Designing a minibinder against a Camelina sativa SOSS subunit B homolog

The target, SOSS complex subunit B homolog isoform X1, or possibly one domain of it: MSDCQGDFSQNKRKMVLLLLKDIVPAAQNNINTRFIILDKARSPAAAKNGENCIALAADETAAVHIQLWGDECEEFEAGDIVKLTNGIFSYVRNSGLILRAGKRGKMEKMGEFTVAFVETPNISEIQWIPDPENPKRYIQSAVVSAYSRIFPPLP

The starting binder, 80 residues long: MSDRRFRRILRLFRRAVRRLRRRREAGDGDVEDLLAPAERTMNFHYYLFSGSRSRRSRRIFREFLRLFGELRRVVEELSQ

Predicted complex (target, then binder):
Amino acid sequence: MSDCQGDFSQNKRKMVLLLLKDIVPAAQNNINTRFIILDKARSPAAAKNGENCIALAADETAAVHIQLWGDECEEFEAGDIVKLTNGIFSYVRNSGLILRAGKRGKMEKMGEFTVAFVETPNISEIQWIPDPENPKRYIQSAVVSAYSRIFPPLP
Amino acid sequence: MSDRRFRRILRLFRRAVRRLRRRREAGDGDVEDLLAPAERTMNFHYYLFSGSRSRRSRRIFREFLRLFGELRRVVEELSQ
Repeated sequence: MSDCQGDFSQNKRKMVLLLLKDIVPAAQNNINTRFIILDKARSPAAAKNGENCIALAADETAAVHIQLWGDECEEFEAGDIVKLTNGIFSYVRNSGLILRAGKRGKMEKMGEFTVAFVETPNISEIQWIPDPENPKRYIQSAVVSAYSRIFPPLP
Repeated sequence: MSDRRFRRILRLFRRAVRRLRRRREAGDGDVEDLLAPAERTMNFHYYLFSGSRSRRSRRIFREFLRLFGELRRVVEELSQ
């Protein structure tokens, strides 16, 4: 009930944002979270198929890969603190496990610079498998890499 | 444990100082509440750093402290 039932406009004062470490992939989810953008790169196919970007984002508990689309690629940059409402964390072909707004969600800048962060674990670098007891949910199977393979720690 | 994580926080703080200076030049003074969150962020990363034995990491951390001091000065100037 609590993981897919948000009408966040009705809970404006009481909305609880998920920590990145607590996000679990699902085919449909309603993720409300906050993170700081650490780095950004153009998608390999972005120039031909319109603008999209993959970014490294984090909070004090974990990092994740996020997908930015169209104007989001230009609007958000490293150092921006972003709130995501009604987000989706799932596998996207050619991007792997990625956090995004999708059609129904939104990202909005909330500030700059002042979110503490870690770069490990990166939840996009965890292998998730369906829960045998509840196939609509995922559980962790393995850590593929401690750090982002797309955005490794700076030299 | 990778000392390279400090390079991202350094990059972000340099960007922060540059953006705040541009805001000051443009007359945008909406920075009043940045210092406390910035100090908490600094303290969090300081605790992560405090276990490092690398001389390179200590040099990076000193640069981080200098940039935070610069951030504090810019915010103070914008506040009056």

The site is mostly loop. The binder's first two helices meet the target's stretch from Phe113 to Glu119, and helix 1 also reaches the target's Leu38, Asp39, Glu112 and C-terminal tail, Pro153 to Pro155. Every structure and every change in binding here is computed, with none measured. Each mutant is made from, and compared with, the best design so far, called the reference.

1. Binder histidine 45 to glutamine edits a helix 2 residue that rests against target Phe117. Engineered into the reference, the edit is predicted to loosen binding greatly. No reliable pose emerges, so the new contacts are unknown. Glutamine keeps histidine's polarity but lacks its flat ring, which may be what suits Phe117.

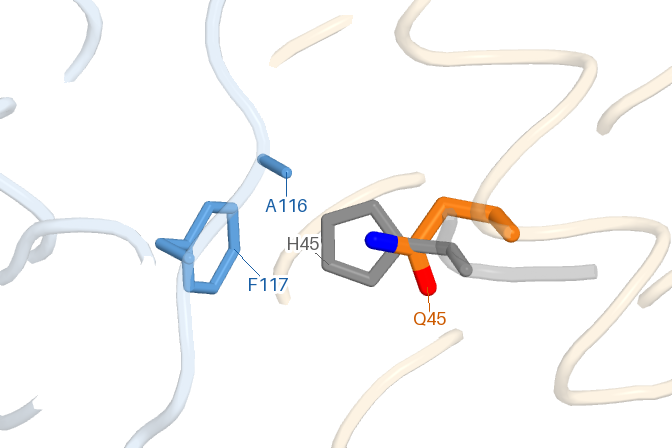
Histidine 45 to glutamine, with the old side chain gray, the new one orange, and target Ala116 and Phe117 blue. In every panel, a dashed line is a polar contact in that particular model; the text follows the consensus of the predictions, so the two can differ.

2. Binder valine 74 to leucine falls in helix 3, where the valine has no lasting contact with the target. With leucine in place, predicted binding is about the same as for the reference. Leucine also stays off the target, which probably explains the indifference, although some contacts shift elsewhere. Valine stays.

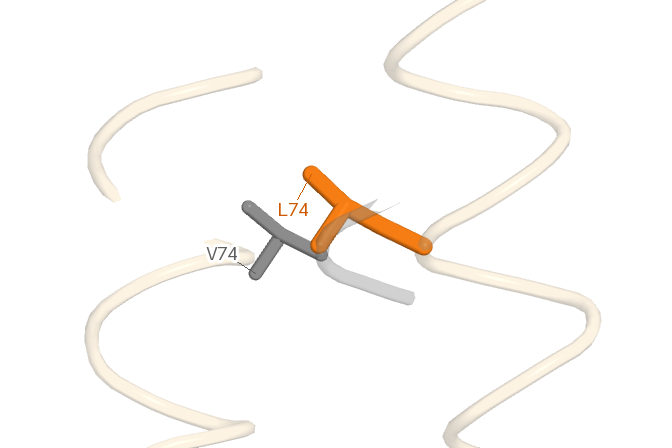
Valine 74 to leucine, with no target residue near enough to draw.

3. Binder phenylalanine 44 to valine replaces a helix 2 ring lying against target Glu60, Ala116 and Val118. The binder bearing valine is expected to engage the target less tightly than the reference does, and it cannot be placed with confidence. A short, branched side chain probably cannot span the surface that the ring covers.

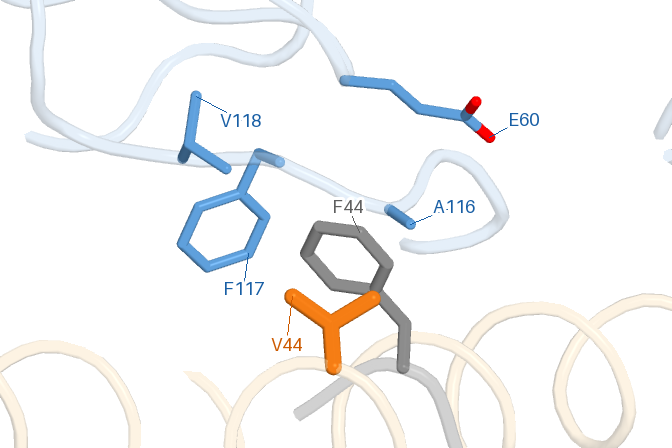
Phenylalanine 44 to valine, beside target Glu60, Ala116, Phe117 and Val118.

4. Binder alanine 16 to valine enlarges a helix 1 residue touching target Phe113. In this mutant, the binder's modelled hold on the target is weaker. The pose is uncertain, but valine's extra methyl groups may crowd a close fit, and valine also favors helices less than alanine does.

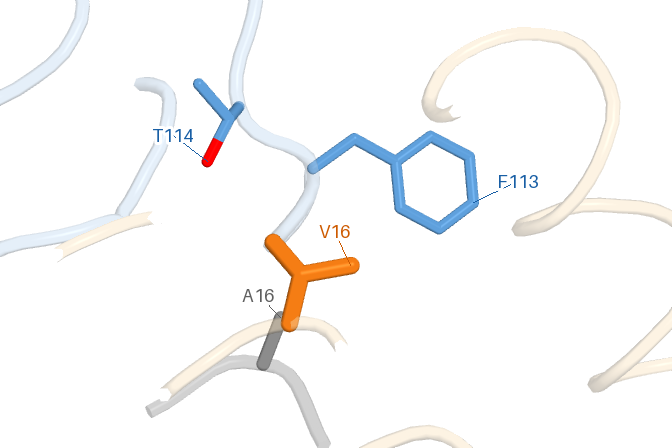
Alanine 16 to valine, beside target Phe113 and Thr114.

5. Binder serine 2 to valine alters the N-terminal loop, where serine makes no persistent target contact. Introduced into the reference, the edit is predicted to preserve binding. Valine finds no partner either, suggesting that this position matters little despite some rearranged contacts elsewhere. The starting design remains the reference.

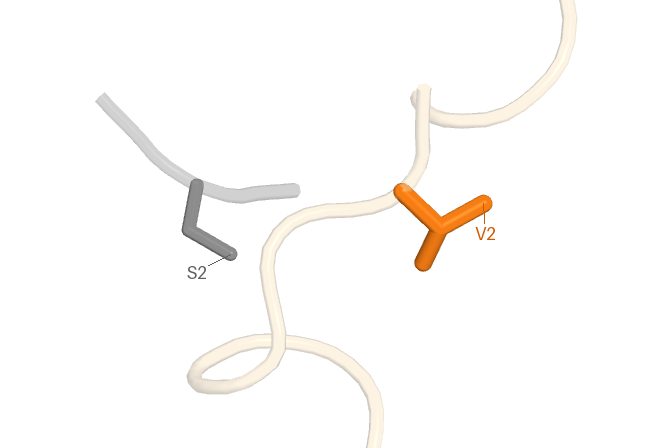
Serine 2 to valine, with the old binder overlaid on the new pose and no target residue in range.

6. Binder phenylalanine 13 to serine removes a helix 1 ring that has no stable contact with the target. With serine in place, computed binding is stronger than for the reference. Serine makes no stable contact either; elsewhere, binder Thr41 gains packing against target Thr114, while binder Arg15 leaves target Phe113. Removing bulk may let the helices settle better, but the contacts do not directly explain the gain. This mutant becomes the reference.

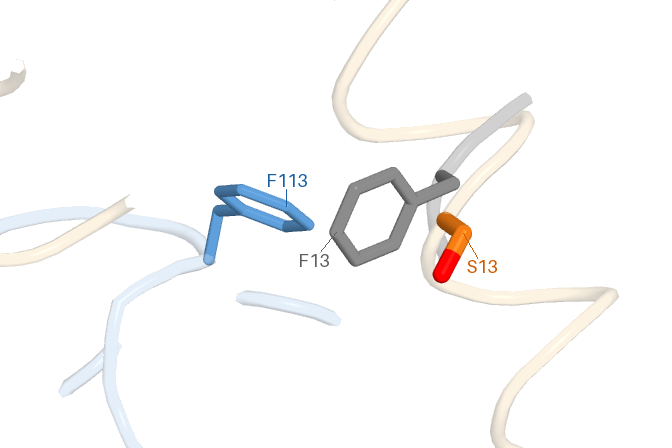
Phenylalanine 13 to serine, near target Phe113.

7. Binder serine 13 to threonine adds a methyl group to that same noncontacting residue. The binder bearing threonine is predicted to engage the target about as tightly as the reference does. Threonine grazes target Thr114, while binder Thr41 loses its hydrogen bond to that residue and binder Arg19 gains hydrogen bonds to the target backbone. Either small residue seems acceptable here, and serine is retained.

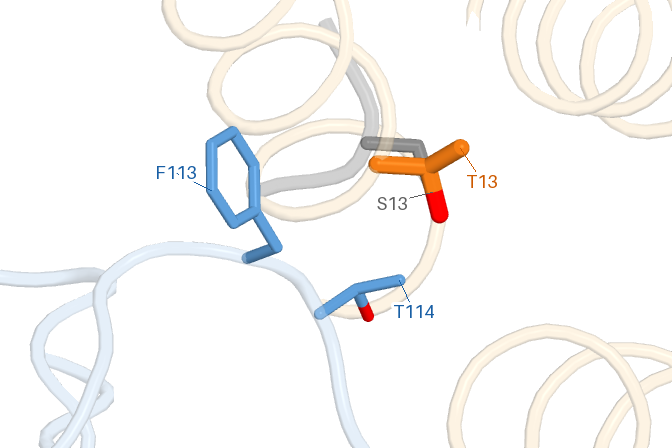
Serine 13 to threonine, near target Phe113 and Thr114.

8. Binder leucine 48 to isoleucine reshapes a helix 2 residue that only brushes target Phe117. In this mutant, the computed hold on the target is essentially unchanged. Isoleucine lightly touches target Phe117 and Val118, and such marginal contact probably makes the branching unimportant. Leucine stays.

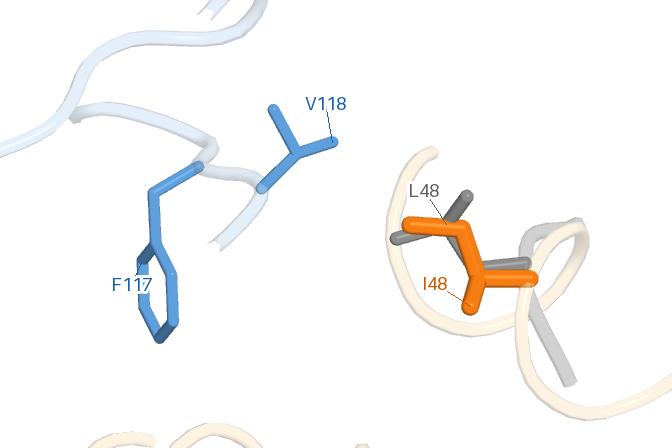
Leucine 48 to isoleucine, beside target Phe117 and Val118.

9. Binder proline 37 to glycine removes a helix 2 ring that sits against target Thr114. Built into the reference, the edit is predicted to loosen binding. Glycine scarcely reaches Thr114, and binder Thr41 also stops packing there. Lost surface and a more flexible backbone are both plausible causes.

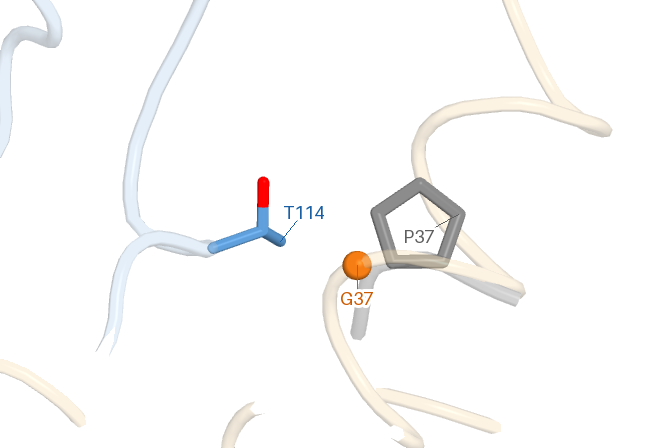
Proline 37 to glycine, beside target Thr114.

10. Binder histidine 45 to glutamine is now made in the Ser13 reference, where the histidine contacts target Ala116 and Phe117 and hydrogen-bonds to the Phe117 backbone. With glutamine in place, predicted binding is far weaker than for the reference, and no trustworthy pose results. The agreement between the two backgrounds suggests that a flexible amide cannot reproduce the ring's packing and hydrogen-bond geometry.

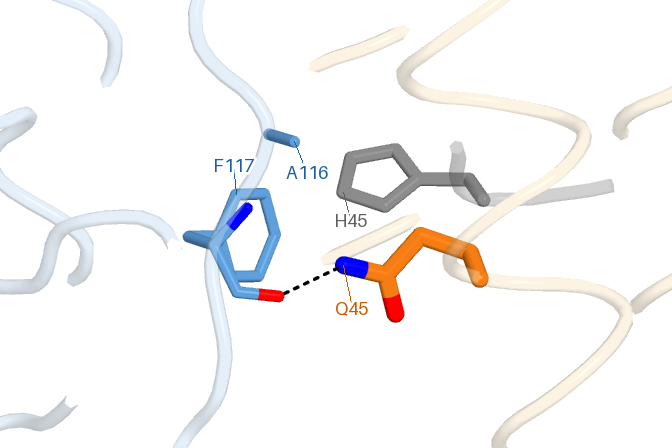
Histidine 45 to glutamine, beside target Ala116 and Phe117.

11. Binder arginine 4 to serine shortens a helix 1 residue that skims target Pro153, Leu154 and Pro155. The binder bearing serine is expected to engage the target about as tightly as the reference does. Serine lies against Pro153, so length and charge appear dispensable here. The edit is not carried forward.

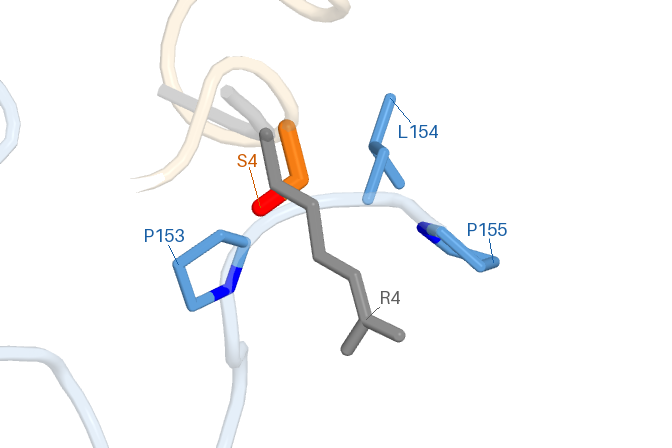
Arginine 4 to serine, beside target Pro153, Leu154 and Pro155.

12. Binder arginine 8 to phenylalanine also lies in helix 1. The arginine packs against target Leu38, Leu56, Glu119 and Leu154, forms salt bridges with Asp39 and Glu119, and hydrogen-bonds to the Pro152 backbone. In this mutant, the predicted hold on the target is far weaker, with no dependable pose. Phenylalanine offers nonpolar surface but neither charge nor a hydrogen-bond donor, probably leaving the acidic groups without a partner.

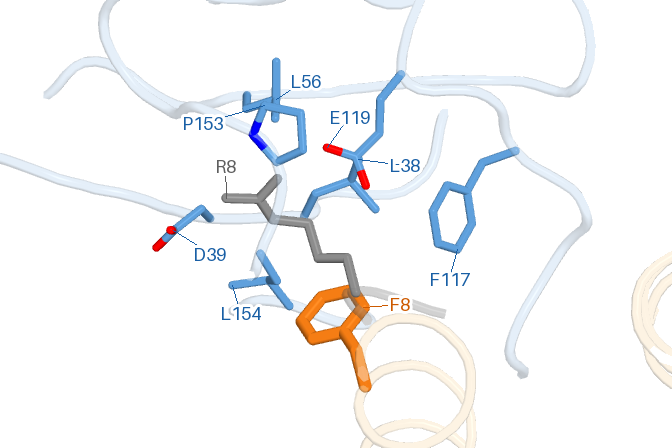
Arginine 8 to phenylalanine, among target residues including Leu38, Asp39, Leu56, Glu119 and Leu154.

13. Binder threonine 41 to glutamine lengthens a helix 2 residue that touches target Thr114 and Ala116 and hydrogen-bonds to the Thr114 backbone. Engineered into the reference, the edit is computed to loosen binding sharply. The complex cannot be modelled reliably. Glutamine can form hydrogen bonds too, but it is probably too long for a spot so close to the target's main chain.

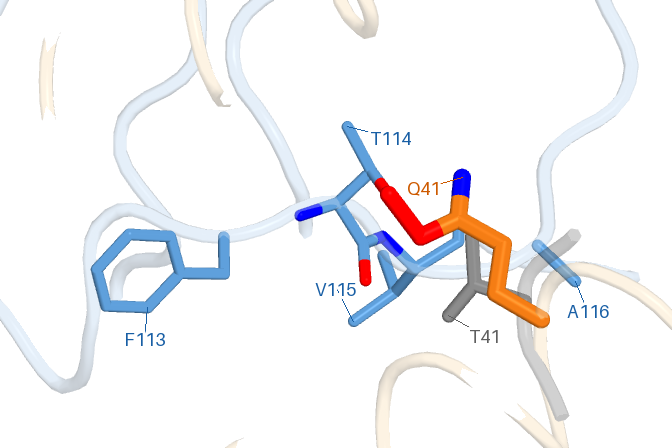
Threonine 41 to glutamine, beside target Phe113 through Ala116.

14. Binder proline 37 to glutamine puts a longer, polar side chain where the ring meets target Thr114. With glutamine in place, modelled binding is weaker than for the reference. Glutamine contacts target Phe113 and Val115 instead. Some contacts form elsewhere, but binder Thr41 leaves target Ala116 and binder His45 loses its hydrogen bond to target Phe117. Since glycine also falls short, proline's compact, rigid shape may help seat helix 2.

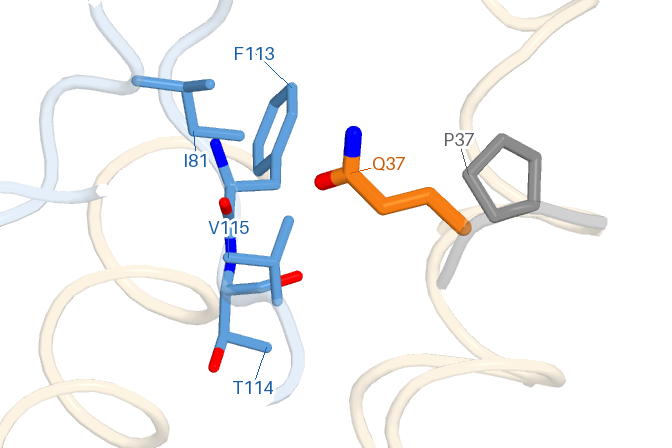
Proline 37 to glutamine, near target Ile81, Phe113, Thr114 and Val115.

15. Binder arginine 19 to tryptophan replaces a helix 1 residue that forms salt bridges with target Glu77 and Glu112, leans on Glu112, and lies near the positive Lys109. The binder bearing tryptophan is predicted to engage the target far more tightly than the reference does. Tryptophan hydrogen-bonds to Glu112 and packs against both it and target Phe113, which binder Arg15 now touches again. Broad ring contact and relief from charge repulsion probably outweigh the lost salt bridges. This mutant becomes the reference.

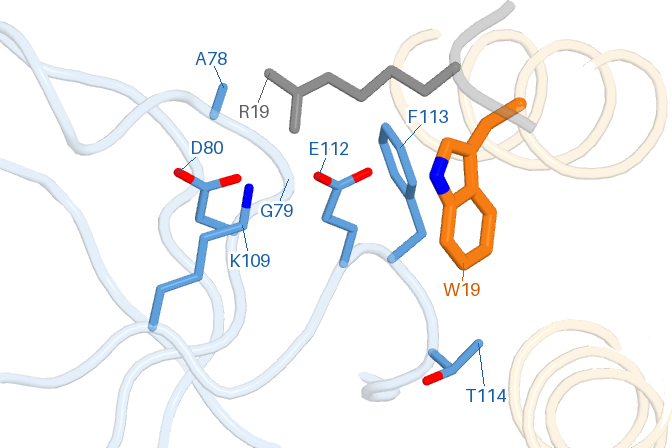
Arginine 19 to tryptophan, among target residues including Asp80, Lys109, Glu112 and Phe113.

16. Binder aspartate 3 to threonine removes a charge from the N-terminal loop, at a residue with no sustained target contact. In this mutant, the expected hold on the target is about the same. Threonine likewise has no regular partner, probably why it makes little difference, and aspartate stays.

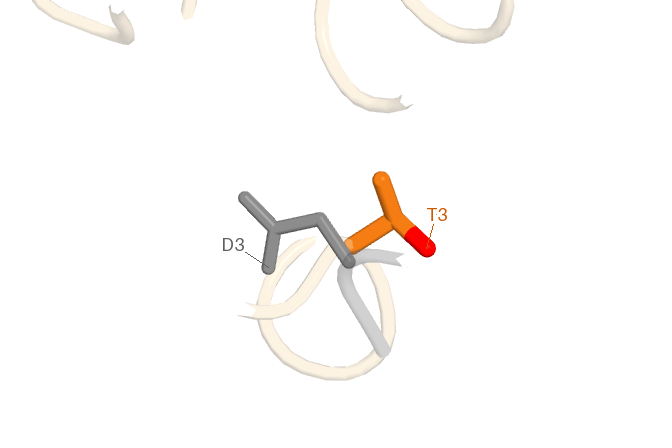
Aspartate 3 to threonine, with no target residue close enough to show.

The best design carries two edits, phenylalanine 13 to serine and arginine 19 to tryptophan. It is predicted to bind far better than the starting binder, and its interface is modelled with confidence.

Its sequence: MSDRRFRRILRLSRRAVRWLRRRREAGDGDVEDLLAPAERTMNFHYYLFSGSRSRRSRRIFREFLRLFGELRRVVEELSQ

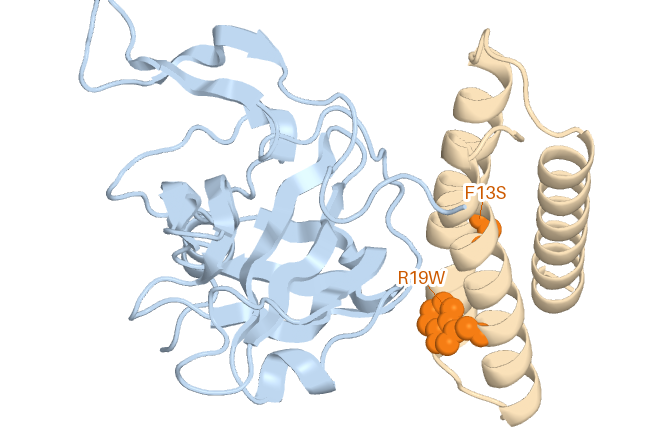
The whole final complex, with the target pale blue, the binder pale orange, and side chains that differ from the start as orange spheres.

The predictions favor a binder that grips the target's Phe113 to Glu119 loop with two helices. On binder helix 1, they favor arginine at position 8 to pair with target Asp39 and Glu119, a small alanine at 16 against target Phe113, and tryptophan at 19 to cover target Glu112 and Phe113 while donating a hydrogen bond. Position 13 does better with serine or threonine than with phenylalanine. On binder helix 2, they favor proline at 37, a broad aromatic ring at 44, and threonine at 41 and histidine at 45, both of which hydrogen-bond to the loop's backbone.

The edits to avoid, by these predictions, are glutamine at 37, 41 or 45, glycine at 37, valine at 16 or 44, and phenylalanine at 8. Binder positions 2, 3, 4, 48 and 74 tolerate the edits tried, but gain no predicted affinity from them.